# Mutating a minibinder against a ChrR-like cupin protein

An arginine stands out on a loop of the target, a ChrR-like cupin domain-containing protein, placing a positive charge among prolines and aromatic rings. A helical minibinder of 92 residues is modelled against this site.

Target sequence: MPAITPFADELNALPPLASRYVDVDALPWRPSGYEGIDIKVLLKDEESGLLTALFRWQPGSVLPLHEHVRIEQTWVLEGSIVDEEGETTVGNFSWRPQGNQHRASAPNGALVLCFFLTPNKFLEGPNAGATLE

Starting binder sequence: MSAERRAEMVLRWLEEEYGELSPRVERLAEILAYAEEEDVREAFRRFSRLLEEADERERKIVRAMLQNALDTFMVENPEVKEHIRKLLRRLR

Co-folded model of the target and the binder:
Amino acid sequence: MPAITPFADELNALPPLASRYVDVDALPWRPSGYEGIDIKVLLKDEESGLLTALFRWQPGSVLPLHEHVRIEQTWVLEGSIVDEEGETTVGNFSWRPQGNQHRASAPNGALVLCFFLTPNKFLEGPNAGATLE
Amino acid sequence: MSAERRAEMVLRWLEEEYGELSPRVERLAEILAYAEEEDVREAFRRFSRLLEEADERERKIVRAMLQNALDTFMVENPEVKEHIRKLLRRLR
């Protein structure tokens, strides 16, 4: 299955190899599954596990992260994101290695662009039988 | 976050997008929200049975509900996600 931009039917109907030029403002903000945090998905690829999304954090929002979060990359577009180890301020970037555990908060709100990577290819390396799970 | 709270968030979003929701759509959202906390196979058996009675408008809303669960962090359980993918393929 080719990668998609949810709720962008015209882009998703393009041939698999065509470039996609996303009108971000036209995409819907949706509830993320976490209190006070909305998500706007820009790119989702089920095959690789890639997810690229904007997150809009209301002031005071807190995100409990999963124990086995894959590499997470975060660019802060507005506000800031605070965790136990530090703070990512506007215009700056942070990333979390696979297995990192932390809470994150946005005391004054934030708008962030996140890239989540899945290591499907690493899990399917030369010893694919050992990594399929 | 509790399954009850997740159901509330999804229903609020669906109401904003589609207007007034039927009792059937509301029940389907609740079943989905609690699926991770229950017998997943039985939850989706109930979901499917109720969905068979849905009209065209309800099916459209349910498709959006299910796609949202796959696109966001509303559902984390892989078994639940697989059932959702199967349902989406049948909602054509």
């Amino acid at each position: 299955m080719p990668a998609i931009t949810p709720f962008a039917d015209e882009l998703n109907a393009l041939p698999p190899l065509a470039s996609r030029y996303v009108d971000v403002d036209a995409l819907p903000w949706r509830p993320s599954g976490y209190e006070g945090i909305d998500i706007k998905v820009l790119l989702k690829d089920e095959e690789s596990g890639l997810l690229t999304a904007l997150f809009r954090w209301q002031p005071g929002s807190v995100l409990p992260l999963h124990e086995h979060v894959r590499i997470e990359q975060t660019w802060v577009l507005e506000g800031s994101i605070v965790d136990e180890e530090g703070e990512t301020t506007v215009g700056n970037f942070s990333w979390r290695p696979q297995g990192n555990q932390h809470r994150a908060s946005a005391p004054n709100g934030a708008l962030v662009l996140c890239f989540f990577l899945t290591p499907n290819k690493f899990l399917e390396g030369p010893n694919a039988g050992a990594t399929l799970e | 976050m509790s399954a009850e709270r997740r159901a509330e968030m999804v229903l609020r979003w669906l109401e904003e997008e589609y207007g007034e929701l039927s009792p059937r759509v509301e029940r389907l959202a609740e079943i989905l929200a609690y699926a991770e906390e229950e017998d997943v196979r039985e939850a989706f058996r109930r979901f499917s049975r109720l969905l068979e009675e849905a009209d065209e408008r309800e099916r459209k809303i349910v498709r959006a509900m299910l796609q949202n669960a796959l696109d966001t962090f509303m559902v984390e359980n892989p078994e639940v996600k697989e059932h959702i993918r199967k349902l989406l393929r049948r909602l054509r």

All structures here are predictions, and every binding outcome is computed from them rather than measured. Each variant is made from the reference, meaning the best design so far, and is compared with it. Mutations are always in the binder.

Variant 1. After D to N at position 71, the binder is predicted to hold the target far more loosely than the reference does. Binder D71, in helix 4, forms a salt bridge with that arginine, target R30, and rests against target P6 and K44. With asparagine, no reliable pose emerges. The two side chains are nearly the same shape, so the missing negative charge is the likely cause.

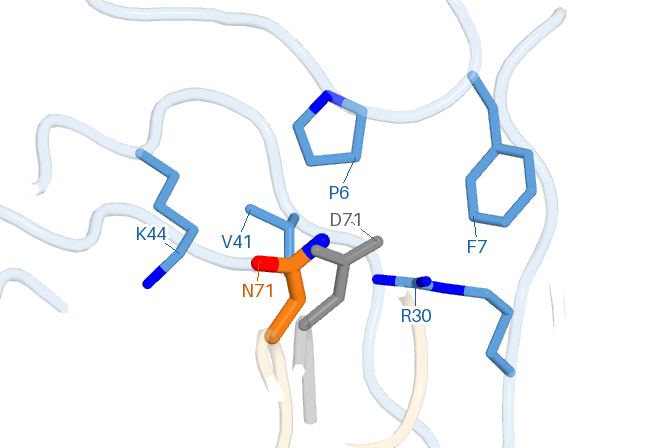
D to N at position 71 near target P6, R30 and K44, with the old side chain gray, the new one orange and target residues blue. Throughout, dashed lines are the polar contacts of just the one model drawn; the text counts only contacts that most of the models share.

Variant 2. With T to S at position 72, predicted binding goes up. In the loop after helix 4, threonine touches target S32 and I39, whereas serine keeps only S32. Binder N68 settles against target R30, although binder F73 leaves target L51 and binder E76 loses its hydrogen bond to target Y34. Removing a methyl group may let the loop sit more comfortably. This variant becomes the reference.

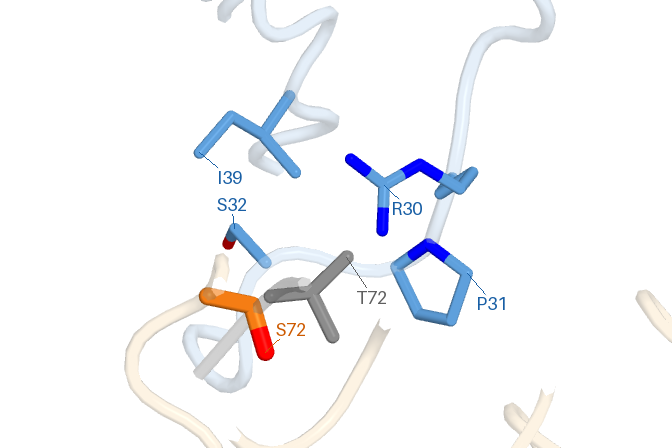
T to S at position 72, beside target R30, P31, S32 and I39.

Variant 3. Combining E to N at position 17, Q to M at position 67 and E to D at position 82 weakens predicted affinity. In helix 4, binder Q67 only grazes target I4, P6 and R30, while methionine lies against target F7. Position 17 loses a faint contact with target P28, and position 82 has no lasting contact either way. Binder D71 also loses its packing against target R30. No single mutation can be blamed, and none is kept.

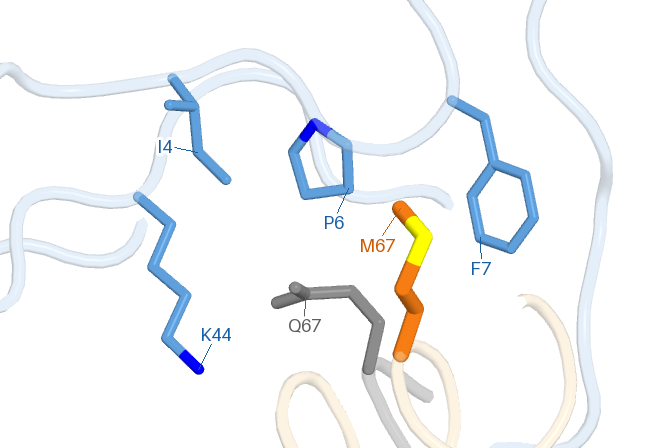
Q to M at position 67, with target I4, P6, F7 and K44.

Variant 4. Against the target, the variant with F to R at position 73 is predicted to perform far worse than the reference. Binder F73 sets its ring against target Y34 and F55, while its loop backbone hydrogen-bonds to the backbone of target S32. Arginine reaches target Y34 and F116 but gives up F55 and the backbone bond. A charged group is probably costly to bury among these aromatic rings.

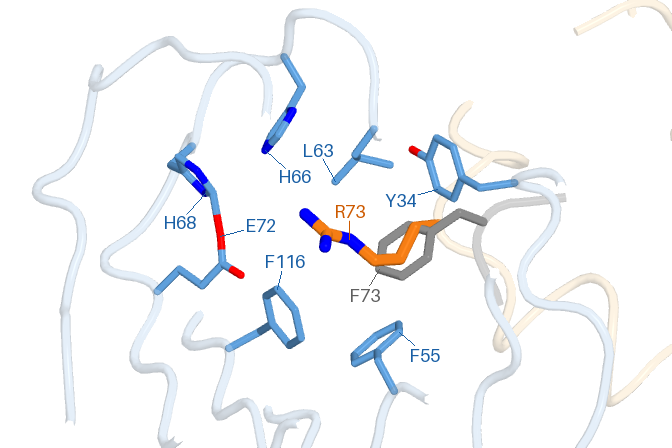
F to R at position 73, among target residues including Y34, F55 and F116.

Variant 5. Following F to L at position 73, modelled binding is reduced. Leucine still touches target F55, but the contact with target Y34 and the backbone bond to target S32 disappear. Being hydrophobic seems insufficient here, perhaps because a short, branched side chain cannot span the space that a flat ring fills.

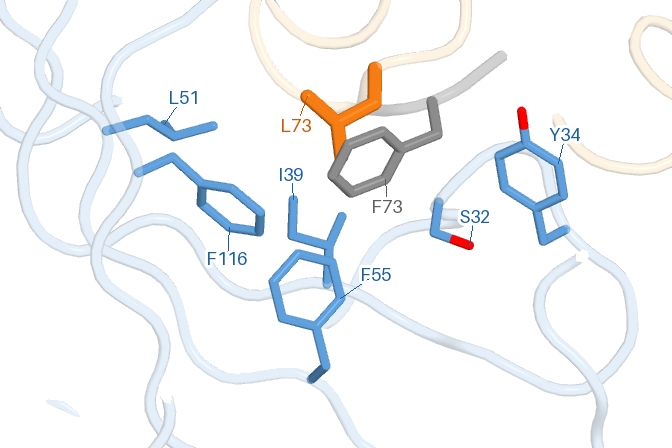
F to L at position 73, with target S32, Y34, L51 and F55.

Variant 6. After W to E at position 13, the binder is expected to grip the target much more loosely than the reference does. From helix 1, binder W13 lays its broad indole against target F7, R30 and P31. Tryptophan suits such neighbours, since it can stack with rings and lie along an arginine. Glutamate offers little comparable surface, which may be why this variant cannot be placed on the target with confidence.

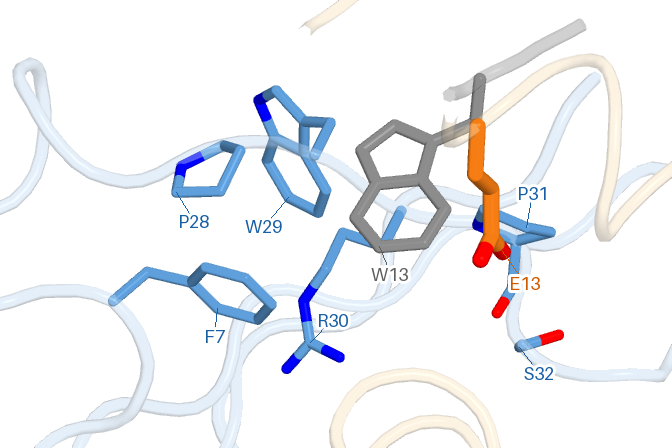
W to E at position 13, laid onto the earlier design's pose, near target F7, R30 and P31.

Variant 7. With M to S at position 9, F to M at position 73 and E to R at position 82, computed binding goes down. Binder M9 leans on target P31, which serine only brushes. Methionine at 73 loses target Y34, F55 and the backbone bond, and merely skims target S32. Position 82 stays unengaged, while binder D71 gains target V41. The earlier variants make the lost ring a suspect, but its share is not isolated here.

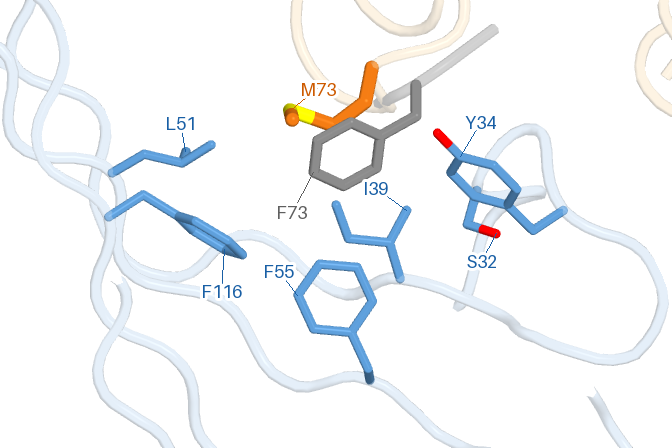
F to M at position 73, near target S32, Y34, I39 and F55.

Variant 8. Changing P to Q at position 78 leaves predicted affinity about as it is. The proline, in helix 5, makes no lasting target contact, whereas glutamine touches target E133 and hydrogen-bonds to it. Meanwhile binder D71 shifts its packing from target R30 to K44. A new hydrogen bond may bring little when it simply replaces bonds to water. The reference keeps its proline.

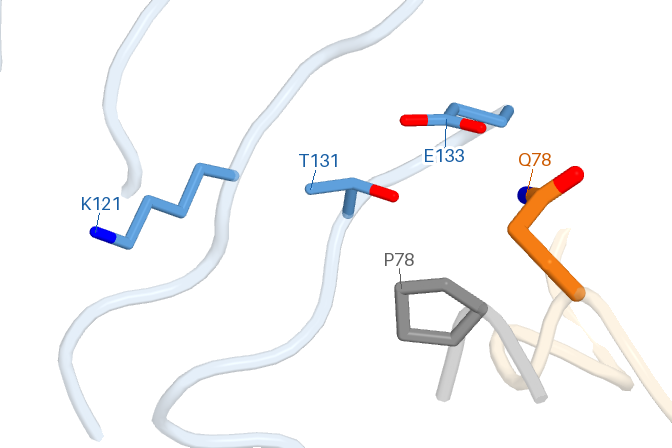
P to Q at position 78, with target K121, T131 and E133.

Variant 9. The variant with D to L at position 71 is computed to perform far worse against the target than the reference. Leucine fits against target P6, R30 and K44, and a backbone hydrogen bond links it to R30, but the salt bridge is gone. Binder A64 also leaves target F7, and binder L70 loses its backbone hydrogen bond with target K44. Together with the asparagine result, this suggests that neither similar shape nor hydrophobic packing replaces the charge.

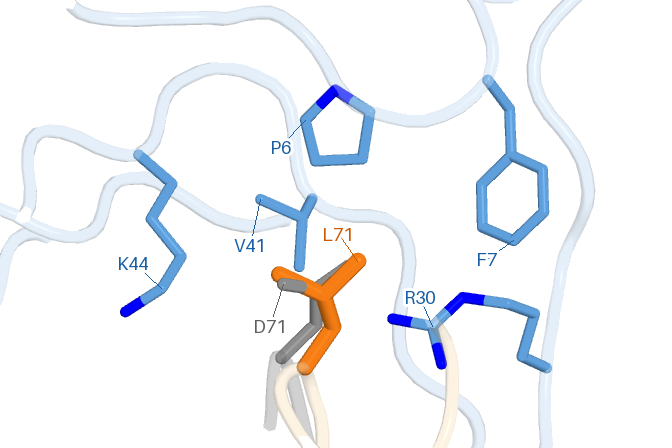
D to L at position 71, beside target P6, R30, V41 and K44.

Variant 10. Following A to T at position 64, predicted binding is reduced. Both side chains touch target F7 from helix 4, but with threonine present, binder D71 loses its packing against target R30. The larger group may crowd a close fit, and its branching is generally less suited to a helix than alanine is.

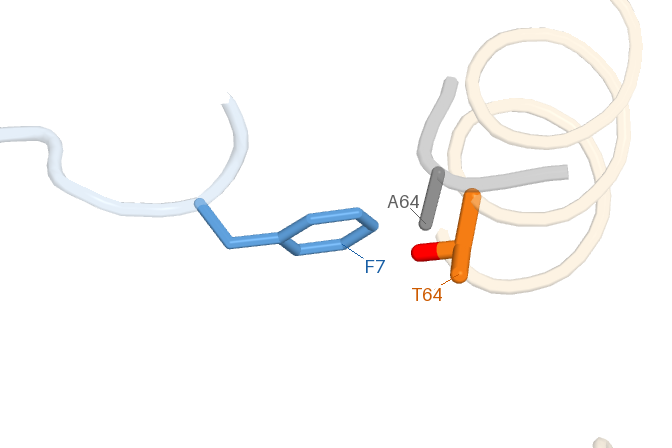
A to T at position 64, next to target F7.

Variant 11. After L to F at position 70, the binder is predicted to hold the target more tightly than the reference does. The leucine, in helix 4, takes part in a backbone hydrogen bond with target K44. Phenylalanine instead lies against target M1 and K44, whose long side chains offer nonpolar surface to a ring. That gain plausibly outweighs the packing lost between binder M1 and target E35, and between binder D71 and target R30. The new reference carries F70 along with S72.

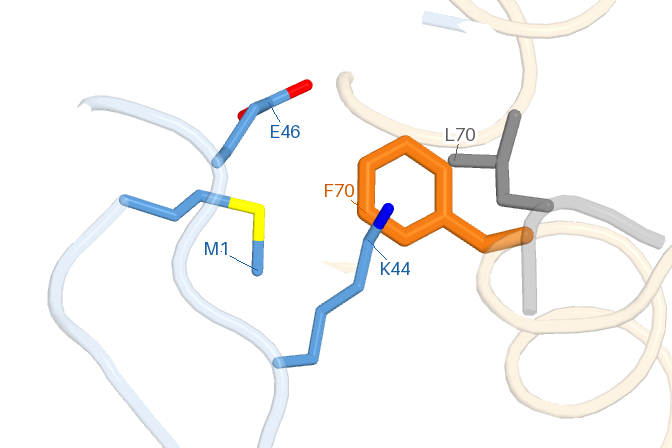
L to F at position 70, with target M1, K44 and E46.

Variant 12. With Q to M at position 67, now on its own, modelled binding goes down. In this reference the glutamine already rests on target P6 and F7, and methionine does the same. Binder M1 even regains target E35, and binder M74 adds packing against target S32. The contacts do not explain the decline, and glutamine stays.

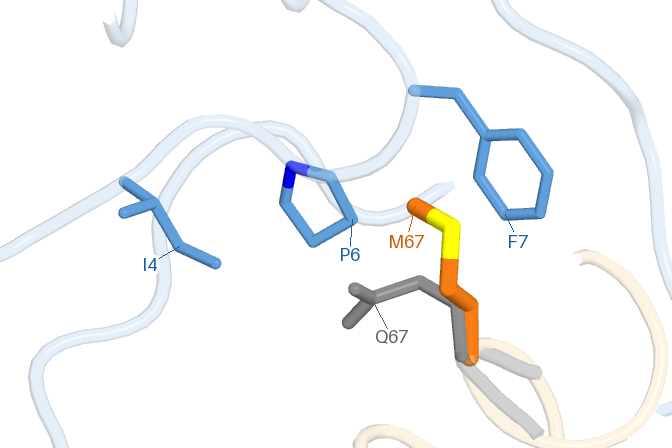
Q to M at position 67, beside target I4, P6 and F7.

Variant 13. Repeating F to L at position 73 in the current reference greatly weakens predicted affinity. Here the ring touches target Y34, I39, F55 and L132, while leucine holds no stable contact, losing even the backbone bond to target S32. Its neighbours suffer too: binder S72 leaves target S32, and binder M74 loses target P31 and its own backbone bond to S32. The ring appears to anchor this whole stretch of loop.

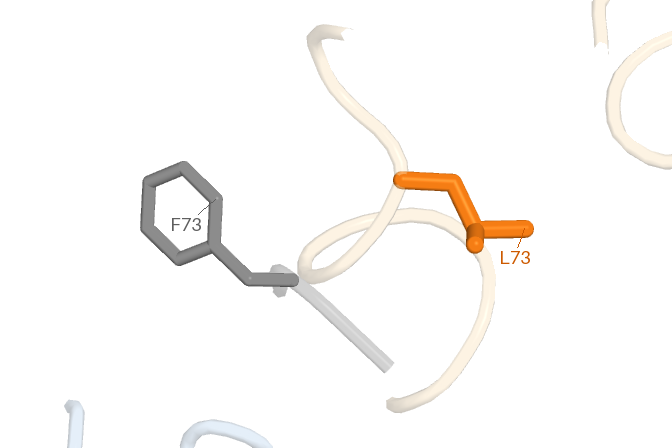
F to L at position 73, with the old binder laid onto the new pose and no target residue close enough to draw.

Variant 14. Against the target, the variant with A to V at position 7, A to L at position 33 and M to N at position 74 is predicted to outperform the reference. Binder positions 7 and 33, in helices 1 and 2, have no lasting target contact before or after. Position 74 trades packing against target P31 and G33, and its backbone bond with S32, for a hydrogen bond to the P31 backbone. Elsewhere, binder R6 bonds to the backbone of target G33, binder V10 meets target P31, and binder M1 meets target E35. Helix 1 may be seating better, though no single mutation can take the credit. All three pass into the reference.

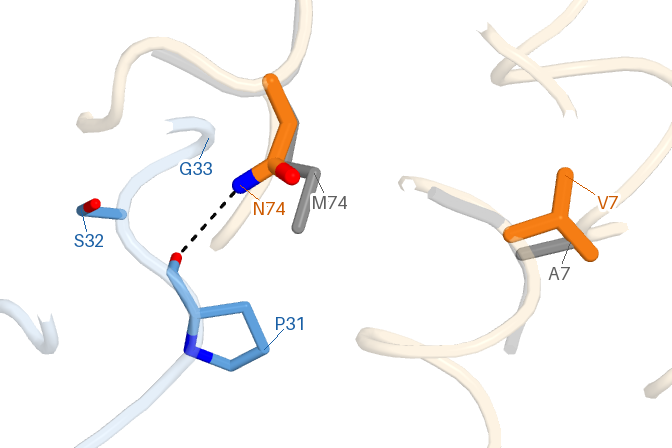
M to N at position 74 and A to V at position 7, with target P31, S32 and G33.

Variant 15. Following F to M at position 73, computed binding is sharply reduced. Methionine keeps target F55 but loses target Y34, L51 and the backbone bond to S32. Binder S72 and N74 find new hydrogen bonds to the target backbone, while binder R6 and V10 lose their recently gained contacts. A flexible chain apparently cannot stand in for the rigid ring, even when its neighbours adjust.

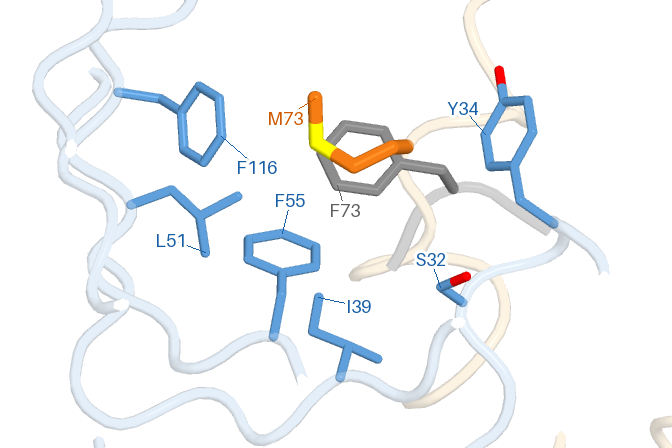
F to M at position 73, among target S32, Y34, L51 and F55.

Variant 16. After R to Q at position 6, the binder is expected to hold on more loosely than the reference does. Glutamine preserves the hydrogen bond from helix 1 to the backbone of target G33 and adds packing there, but binder N74 loses its bond to target P31. The cost may lie in that indirect loss, or in removing a positive charge that suits backbone oxygens.

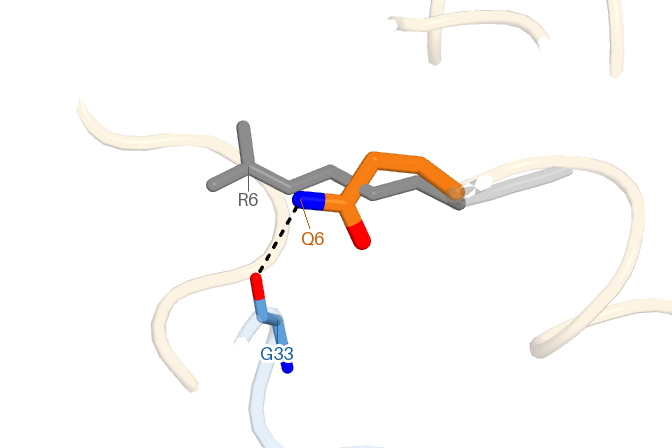
R to Q at position 6, next to target G33.

Variant 17. With R to E at position 85, predicted binding goes down. From helix 5, binder R85 touches target M1 and forms a salt bridge with target E46, although it also lies near the like charge of target K121. Glutamate keeps only the contact with target M1 and makes no bridge to the lysine. The attraction to E46 seems to matter more than relief from the repulsion.

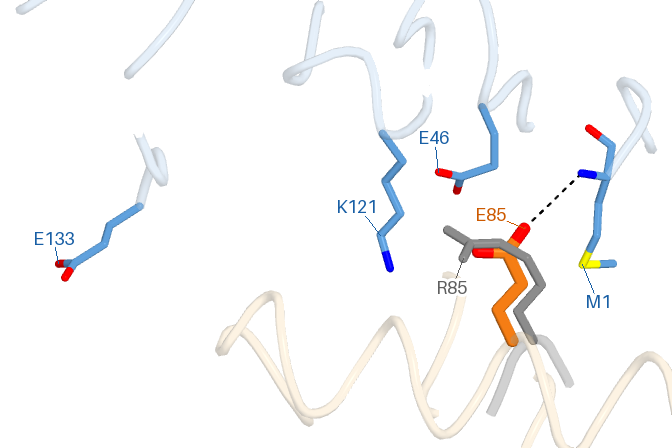
R to E at position 85, with target M1, E46, K121 and E133.

Variant 18. Changing R to N at position 63 greatly weakens modelled affinity. Binder R63 reaches from helix 4 to form a salt bridge with D9, in a helix of the target. Asparagine, shorter and neutral, has no lasting target contact, and binder F70 also parts from target M1. The bridge may therefore help to hold helix 4 along the target's N-terminal segment.

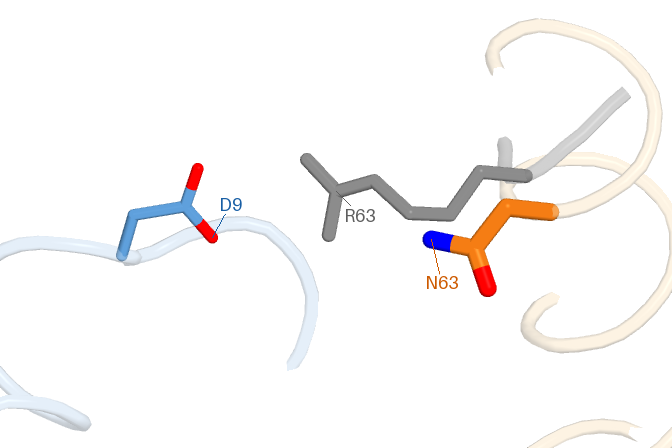
R to N at position 63, next to target D9.

Variant 19. The variant with M to R at position 1, A to W at position 64 and R to H at position 85 is predicted to perform far worse against the target than the reference. Beforehand, binder M1 covers target G33, Y34 and E35, binder A64 touches target F7, and binder R85 pairs with target E46. Afterwards there is no trustworthy pose to inspect. Crowding at 64 and a lost bridge at 85 would fit earlier results, but the effects cannot be separated.

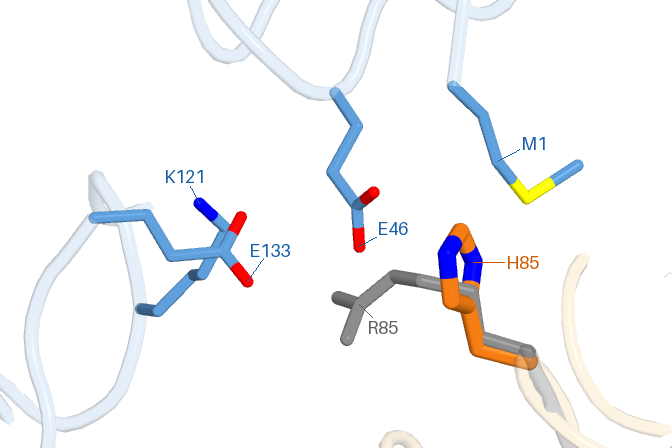
R to H at position 85, laid onto the earlier design's pose, near target M1, E46 and K121.

The best design overall is variant 14, which has a confidently modelled interface and is predicted to bind far better than the start. It carries A to V at position 7, A to L at position 33, L to F at position 70, T to S at position 72 and M to N at position 74.

Final binder sequence: MSAERRVEMVLRWLEEEYGELSPRVERLAEILLYAEEEDVREAFRRFSRLLEEADERERKIVRAMLQNAFDSFNVENPEVKEHIRKLLRRLR

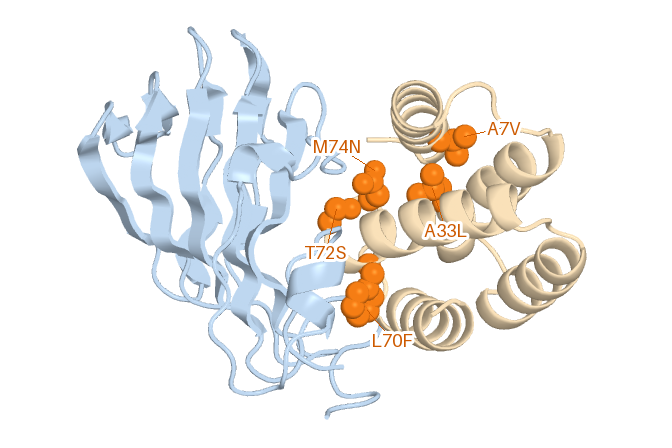
The whole final complex, with the target pale blue, the binder pale orange and side chains that differ from the start as orange spheres.

For this target, the predictions favor a binder that combines aromatic anchors with matched charges. The anchors are binder F73, against target Y34, L51 and F55, and binder W13, against target F7, R30 and P31. The charges are an aspartate at 71 for target R30, an arginine at 63 for target D9 and, with a smaller effect, an arginine at 85 for target E46.

Around that core, they favor a ring at binder position 70, a small serine at 72, alanine at 64, glutamine at 67 and arginine at 6. Binder V7, L33 and N74 are supported only as a set. The changes to avoid, on these predictions, are replacing an aromatic anchor with an aliphatic or charged side chain, neutralizing or reversing the paired charges, and adding bulk at position 64 opposite target F7.